Designing a minibinder against an RcnB family protein

An arginine on one of the target's helices is the landmark of this site, lying within reach of both binder helices. Around it are a second arginine, several helical alanines and a loop rich in polar residues. The target is an RcnB family protein from Rhodobacterales, possibly a single domain of it, and the binder has 64 residues.

Target sequence: MKFFLTALTALALSAGAAAAQERKIGSYTAMIGPQDLVNSSGKRLTSAGAILAQDRANYHRFGIRQQGDQGDPWFGARGQRAAIPSLVQMPDWAAKRIVTQGAFVFVTVYATPDGQMTRLHVQIPG

Starting binder: QIDIDDVEQLYIGLSAQEVKELKKALKKRGIKRLTPSQFALLMKLWDSEASVEEAVDKFVKAIQ

Modelled complex:
Amino acid sequence: MKFFLTALTALALSAGAAAAQERKIGSYTAMIGPQDLVNSSGKRLTSAGAILAQDRANYHRFGIRQQGDQGDPWFGARGQRAAIPSLVQMPDWAAKRIVTQGAFVFVTVYATPDGQMTRLHVQIPG
Amino acid sequence: QIDIDDVEQLYIGLSAQEVKELKKALKKRGIKRLTPSQFALLMKLWDSEASVEEAVDKFVKAIQ
Repeated sequence: MKFFLTALTALALSAGAAAAQERKIGSYTAMIGPQDLVNSSGKRLTSAGAILAQDRANYHRFGIRQQGDQGDPWFGARGQRAAIPSLVQMPDWAAKRIVTQGAFVFVTVYATPDGQMTRLHVQIPG
Repeated sequence: QIDIDDVEQLYIGLSAQEVKELKKALKKRGIKRLTPSQFALLMKLWDSEASVEEAVDKFVKAIQ
């Protein structure tokens, strides 16, 4: 007789864990250049999260793109981009570098299995 | 909460004209401050509505 309990237990545990845990859903690169350091009215931005949101607005809405910028499937709309500042995570030195001079960044996107985005992990490679 | 007059930190990716219209619409309804979550909701509503006025009207109802 086969052990049906083992298969059902594994599926139940996997489903429960997947429903509760965030996972990486993708990534993109961005070149944070001078036009990302100001908002679309030309005023200087003072946080890295705001600058990363401006970068996606420049890419998706205004067609302002630099060598090293990738597209993404997550930030095409205003509401999606407006959430970026609350989702970004990076060490203070990276945030300061981005705010003061820009950087090339690697952004990893996390979400729960139901599609709720939970955080953006921001790295400066090198 | 963020004062709507500190536009550089709220109105990322909006043109100067859009900022002016949004600010006017919010002030007309007595909204002087937003949380980051409320701003994101307002931008989401604006994506789905024909005008900023309609988006702000729905926003006011949503936060009551």

Every structure and outcome here is computed by a model, and none has been tested experimentally.

The landmark is target R78. The binder approaches the site with a loop that includes residues 8 to 15, with E18 on its first helix, and with one face of its second helix. Each mutant is made from the best design so far, called the reference, and compared with it.

What happens with E8F and D47M together? Binder E8 rests against target K43. Binder D47 packs against target A77 and R78, hydrogen bonds to the backbone of R78 and G79, and forms a salt bridge with R78.

Prediction: The modelled interface deteriorates sharply, and the binder has no reliable placement. Methionine cannot reproduce the aspartate's polar bonds, but this pair alone cannot tell us which change is responsible.

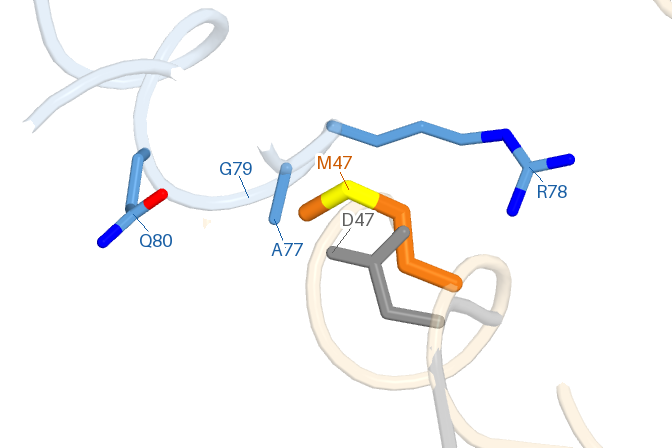
D47M laid onto the reference pose near target A77, R78 and G79, with the old side chain gray, the new one orange and target residues blue. Here and below, any dashes link polar atoms that lie close in one sampled model; the text goes by what most predictions agree on, which may be fewer bonds.

How about E18P with M43L? Binder E18 makes salt bridges with target R61 and R78, while binder M43 lies against R78 and A82.

Prediction: No dependable pose emerges, and the modelled interface deteriorates greatly. Proline removes a charge and may disturb the first helix, while leucine branches where methionine is slender. Either could contribute.

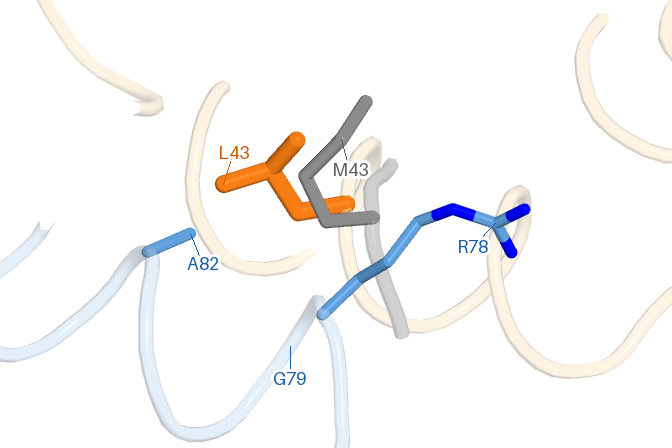
M43L laid onto the reference pose beside target R78, G79 and A82.

Suppose E8F is paired with I12G? Binder E8 touches target K43, and binder I12 sits against the helical residues A50, A53 and Q54.

Prediction: The modelled interface holds about level, so the reference stays. F8 only grazes target N39 and L45. G12 hydrogen bonds through its backbone to target S40, and binder Y11 now packs against target A57 and hydrogen bonds to R81. The loop appears to rearrange, perhaps making up for the lost packing.

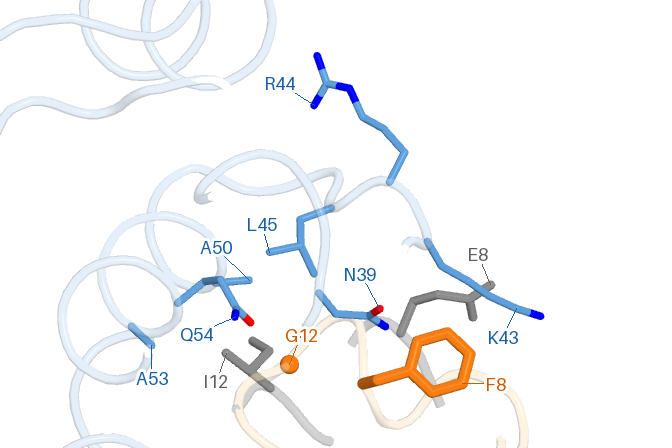
I12G and E8F with target N39, K43, L45, A50, A53 and Q54.

What does I12R do? The isoleucine being replaced covers target A50, A53 and Q54.

Prediction: A large deterioration of the modelled interface follows, with no trustworthy pose. A long, charged side chain probably fits poorly against small alanines, particularly on a target that already has arginines nearby.

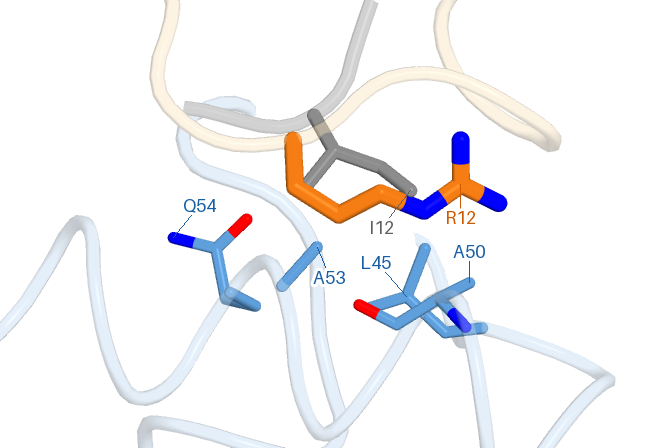
I12R near target L45, A50, A53 and Q54.

What would you expect from E18L? The binder's glutamate pairs with target R61 and R78.

Prediction: The modelled interface deteriorates severely, and the binder's position becomes uncertain. Leucine suits a helix but offers the arginines no opposite charge, which suggests that the acid helps anchor the binder.

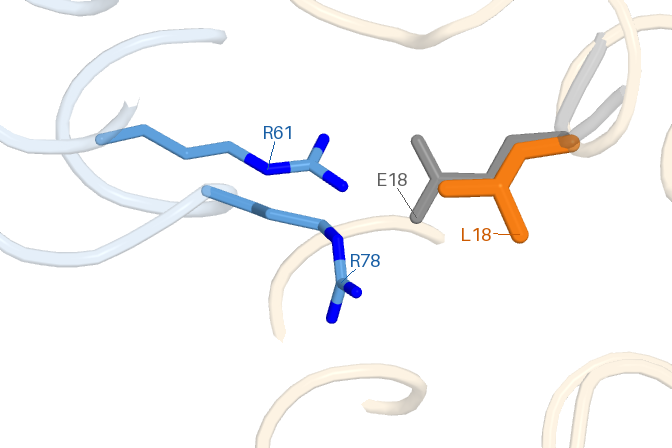
E18L laid onto the reference pose beside target R61 and R78.

And F39L? This phenylalanine on the binder's second helix leans on target A82.

Prediction: There is little change in the modelled interface, and the mutant is not kept. L39 makes no consistent contact with the target, and binder A40 also loses touch with A82. That patch of packing seems to contribute little.

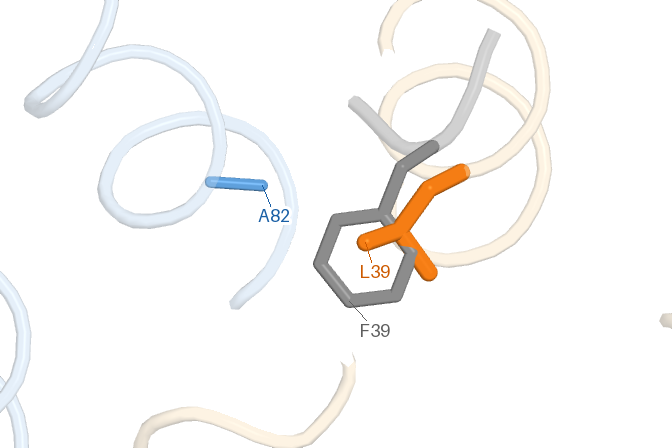
F39L beside target A82.

What follows from M43A? The binder's methionine spans target R78 and A82.

Prediction: The modelled interface deteriorates. A43 still touches R78 but no longer reaches A82. Binder I12 gains contact with target P85, while binder G13 loses its backbone hydrogen bond to R61. Shortening this side chain may let the whole binder shift.

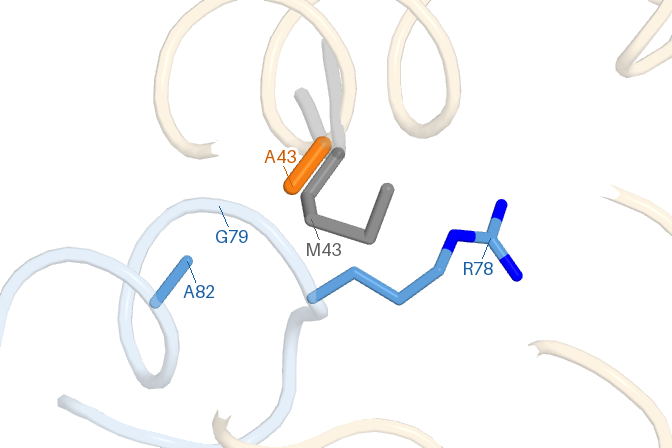
M43A with target R78, G79 and A82.

Where does Q9N lead? Binder Q9 hydrogen bonds to T46 in the target's loop.

Prediction: The modelled interface is essentially unchanged, and the reference stands. N9 keeps the bond to T46, so the shorter amide apparently does the same job.

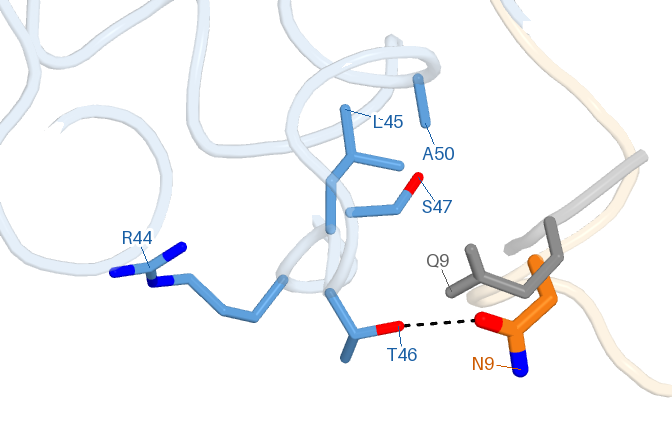
Q9N near target L45, T46 and S47.

What of G13Q with M43I? The backbone of binder G13 hydrogen bonds to target Q54 and R61, and binder M43 contacts R78 and A82.

Prediction: Here the modelled interface deteriorates steeply, leaving no credible pose. Glutamine may crowd a close backbone approach, and isoleucine's early branch may fit badly against R78. The two effects cannot be separated.

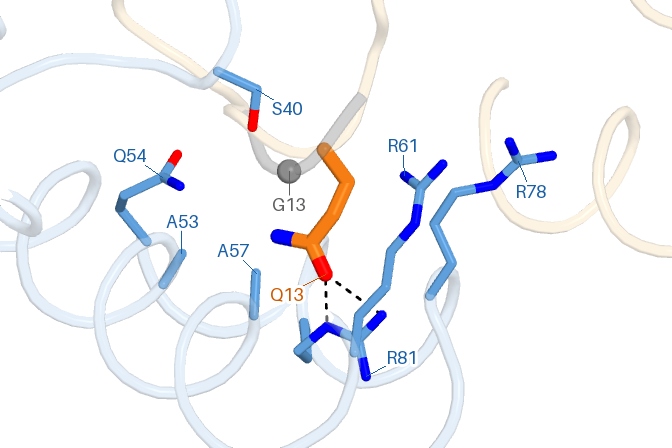
G13Q among target S40, Q54, A57, R61 and R78.

How do E8D and L14F fare together? Binder E8 lies against target K43, while binder L14 only brushes S40, R61 and R78.

Prediction: This pair makes the modelled interface deteriorate. D8 keeps the packing on K43 and adds a salt bridge, F14 packs against R78, and binder A40 loses contact with target A82. The new contacts look favorable and do not explain the decline.

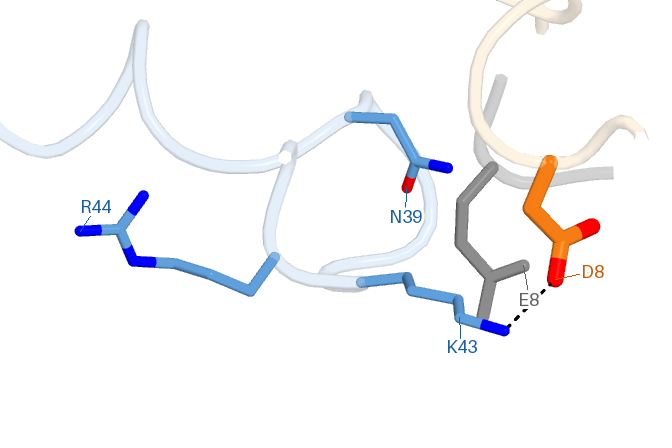
E8D near target N39, K43 and R44.

What does D47M do alone? Recall that binder D47 touches target A77, pairs with the charge of R78, and hydrogen bonds to the backbone of R78 and G79.

Prediction: The modelled interface deteriorates drastically, with no settled pose. This change is therefore enough to account for the earlier result with E8F. Backbone NH groups near the start of a helix welcome a carboxylate, and methionine probably leaves both them and the arginine without a partner.

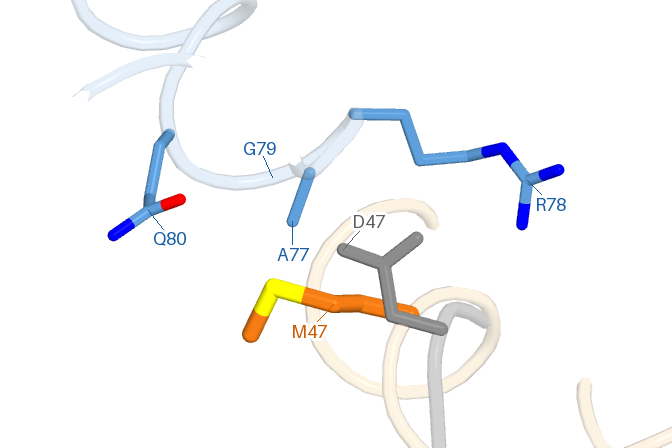
D47M alone, laid onto the reference pose near target A77, R78, G79 and Q80.

What about K44M with D47E? Binder K44 scarcely meets target G79, whereas binder D47 engages A77, the side chain of R78 and the backbone of R78 and G79.

Prediction: The result is a deterioration of the modelled interface. M44 packs against G79. E47 keeps the packing and the salt bridge but loses the backbone hydrogen bonds. Its extra carbon may misplace the carboxylate, although K44M could also play a part.

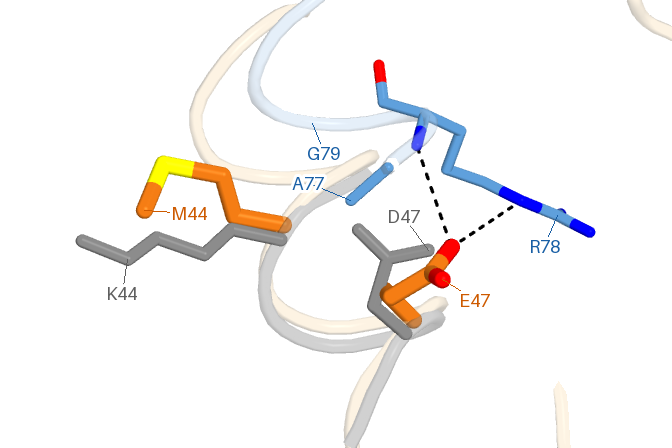
D47E and K44M beside target A77, R78 and G79.

What happens with E18Y? Again the starting point is the binder glutamate that bridges target R61 and R78.

Prediction: The binder finds no convincing placement, and the modelled interface deteriorates heavily. Tyrosine can hydrogen bond and stack with arginine, but like leucine it is uncharged. The two results together point to a need for negative charge here.

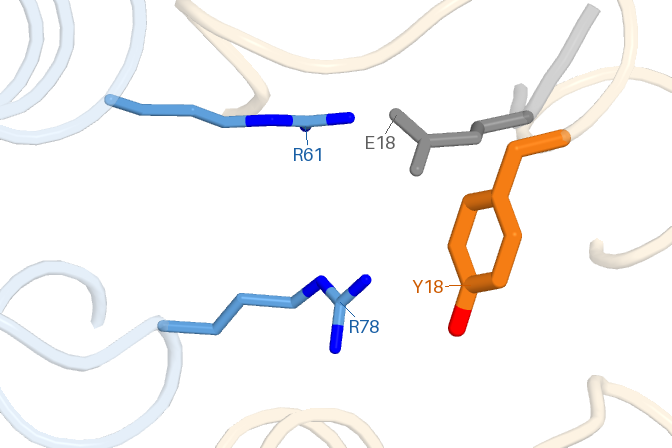
E18Y laid onto the reference pose beside target R61 and R78.

How do Q9D and I12V work out? Binder Q9 hydrogen bonds to target T46, and binder I12 rests on A50, A53 and Q54.

Prediction: The modelled interface improves, and this mutant becomes the reference, carrying both changes forward. D9 packs against target L45, T46 and A50 and hydrogen bonds to both the backbone and the side chains of T46 and S47. V12 keeps the isoleucine's partners. A short carboxylate suits this cluster of NH and hydroxyl groups and is a plausible source of the gain, though neither change is tested alone.

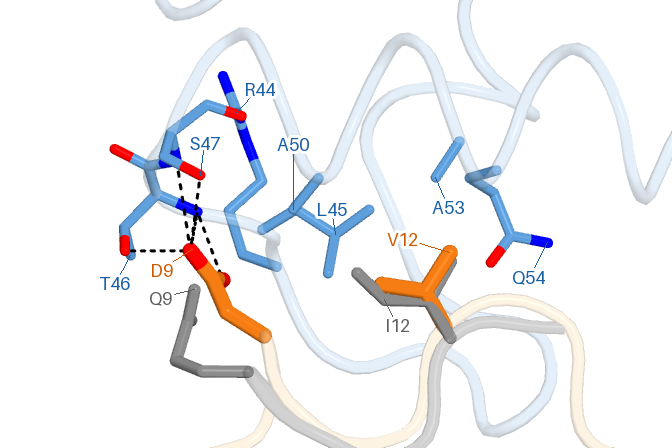
Q9D and I12V with target L45, T46, S47, A50, A53 and Q54.

What does S15I do to this reference? Binder S15 makes only glancing contact with target S40, S41 and R61.

Prediction: The modelled interface improves, and S15I joins Q9D and I12V in the reference. I15 packs against target F62, and the backbone of binder L14 gains a hydrogen bond to S41. Binder E18 loses its salt bridge with R78 but keeps the one with R61. Covering the aromatic ring with a hydrophobic side chain probably helps seat the loop.

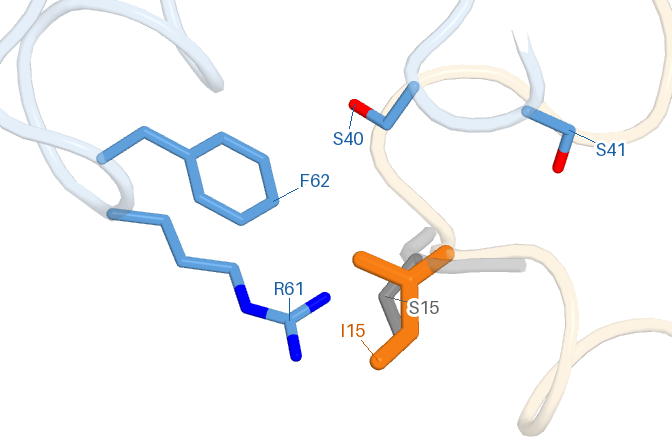
S15I near target S40, S41, R61 and F62.

And D47E by itself, on this reference? Binder D47 still packs against target A77 and R78, with its salt bridge to R78 and hydrogen bonds to the backbone of R78 and G79.

Prediction: The modelled interface deteriorates markedly, and no reliable pose remains. The charge is the same, so length and geometry are the likely issue. The earlier D47E mutant declines less, but it also carries K44M and comes from a different reference.

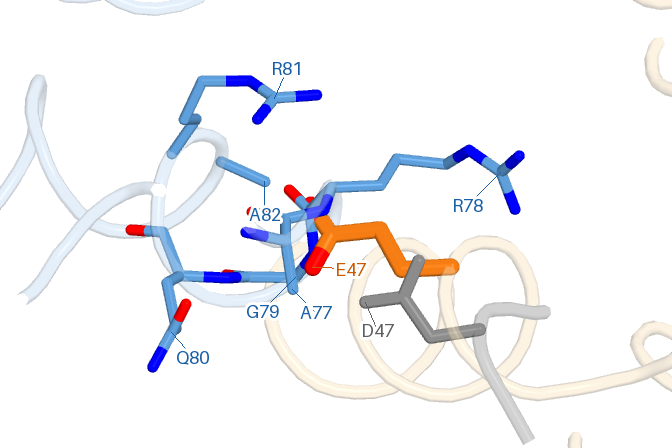
D47E laid onto the reference pose near target A77, R78, G79 and Q80.

The best design overall carries Q9D, I12V and S15I. Its modelled interface is far better than that of the starting binder and is predicted with confidence.

Final binder: QIDIDDVEDLYVGLIAQEVKELKKALKKRGIKRLTPSQFALLMKLWDSEASVEEAVDKFVKAIQ

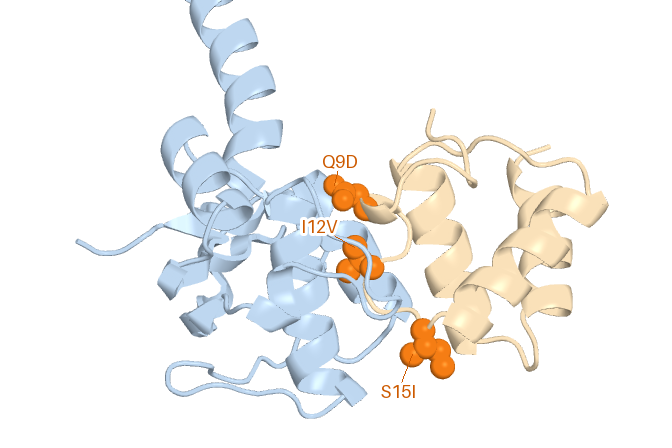
The whole final complex, with the target pale blue, the binder pale orange and the side chains that differ from the start as orange spheres.

So what does this target want from a binder? The predictions favor acids in particular places. Aspartate at binder position 47 meets target R78 and the backbone of R78 and G79, and glutamate at 18 pairs with R61. Aspartate at 9, introduced together with valine at 12, engages T46 and S47.

Around these, the predictions favor nonpolar packing: isoleucine at 15 against target F62, methionine at 43 across R78 and A82, and a modest side chain such as valine at 12 against A50 and A53. Glycine at 13 and tryptophan at 46 are sensible to keep for their contacts with Q54, R61 and R78, although neither is tested alone. Positions 8 and 39 appear more forgiving.

The predictions argue against removing the charge at 18 or 47, lengthening the aspartate at 47, placing arginine at 12, and trimming 43 to alanine.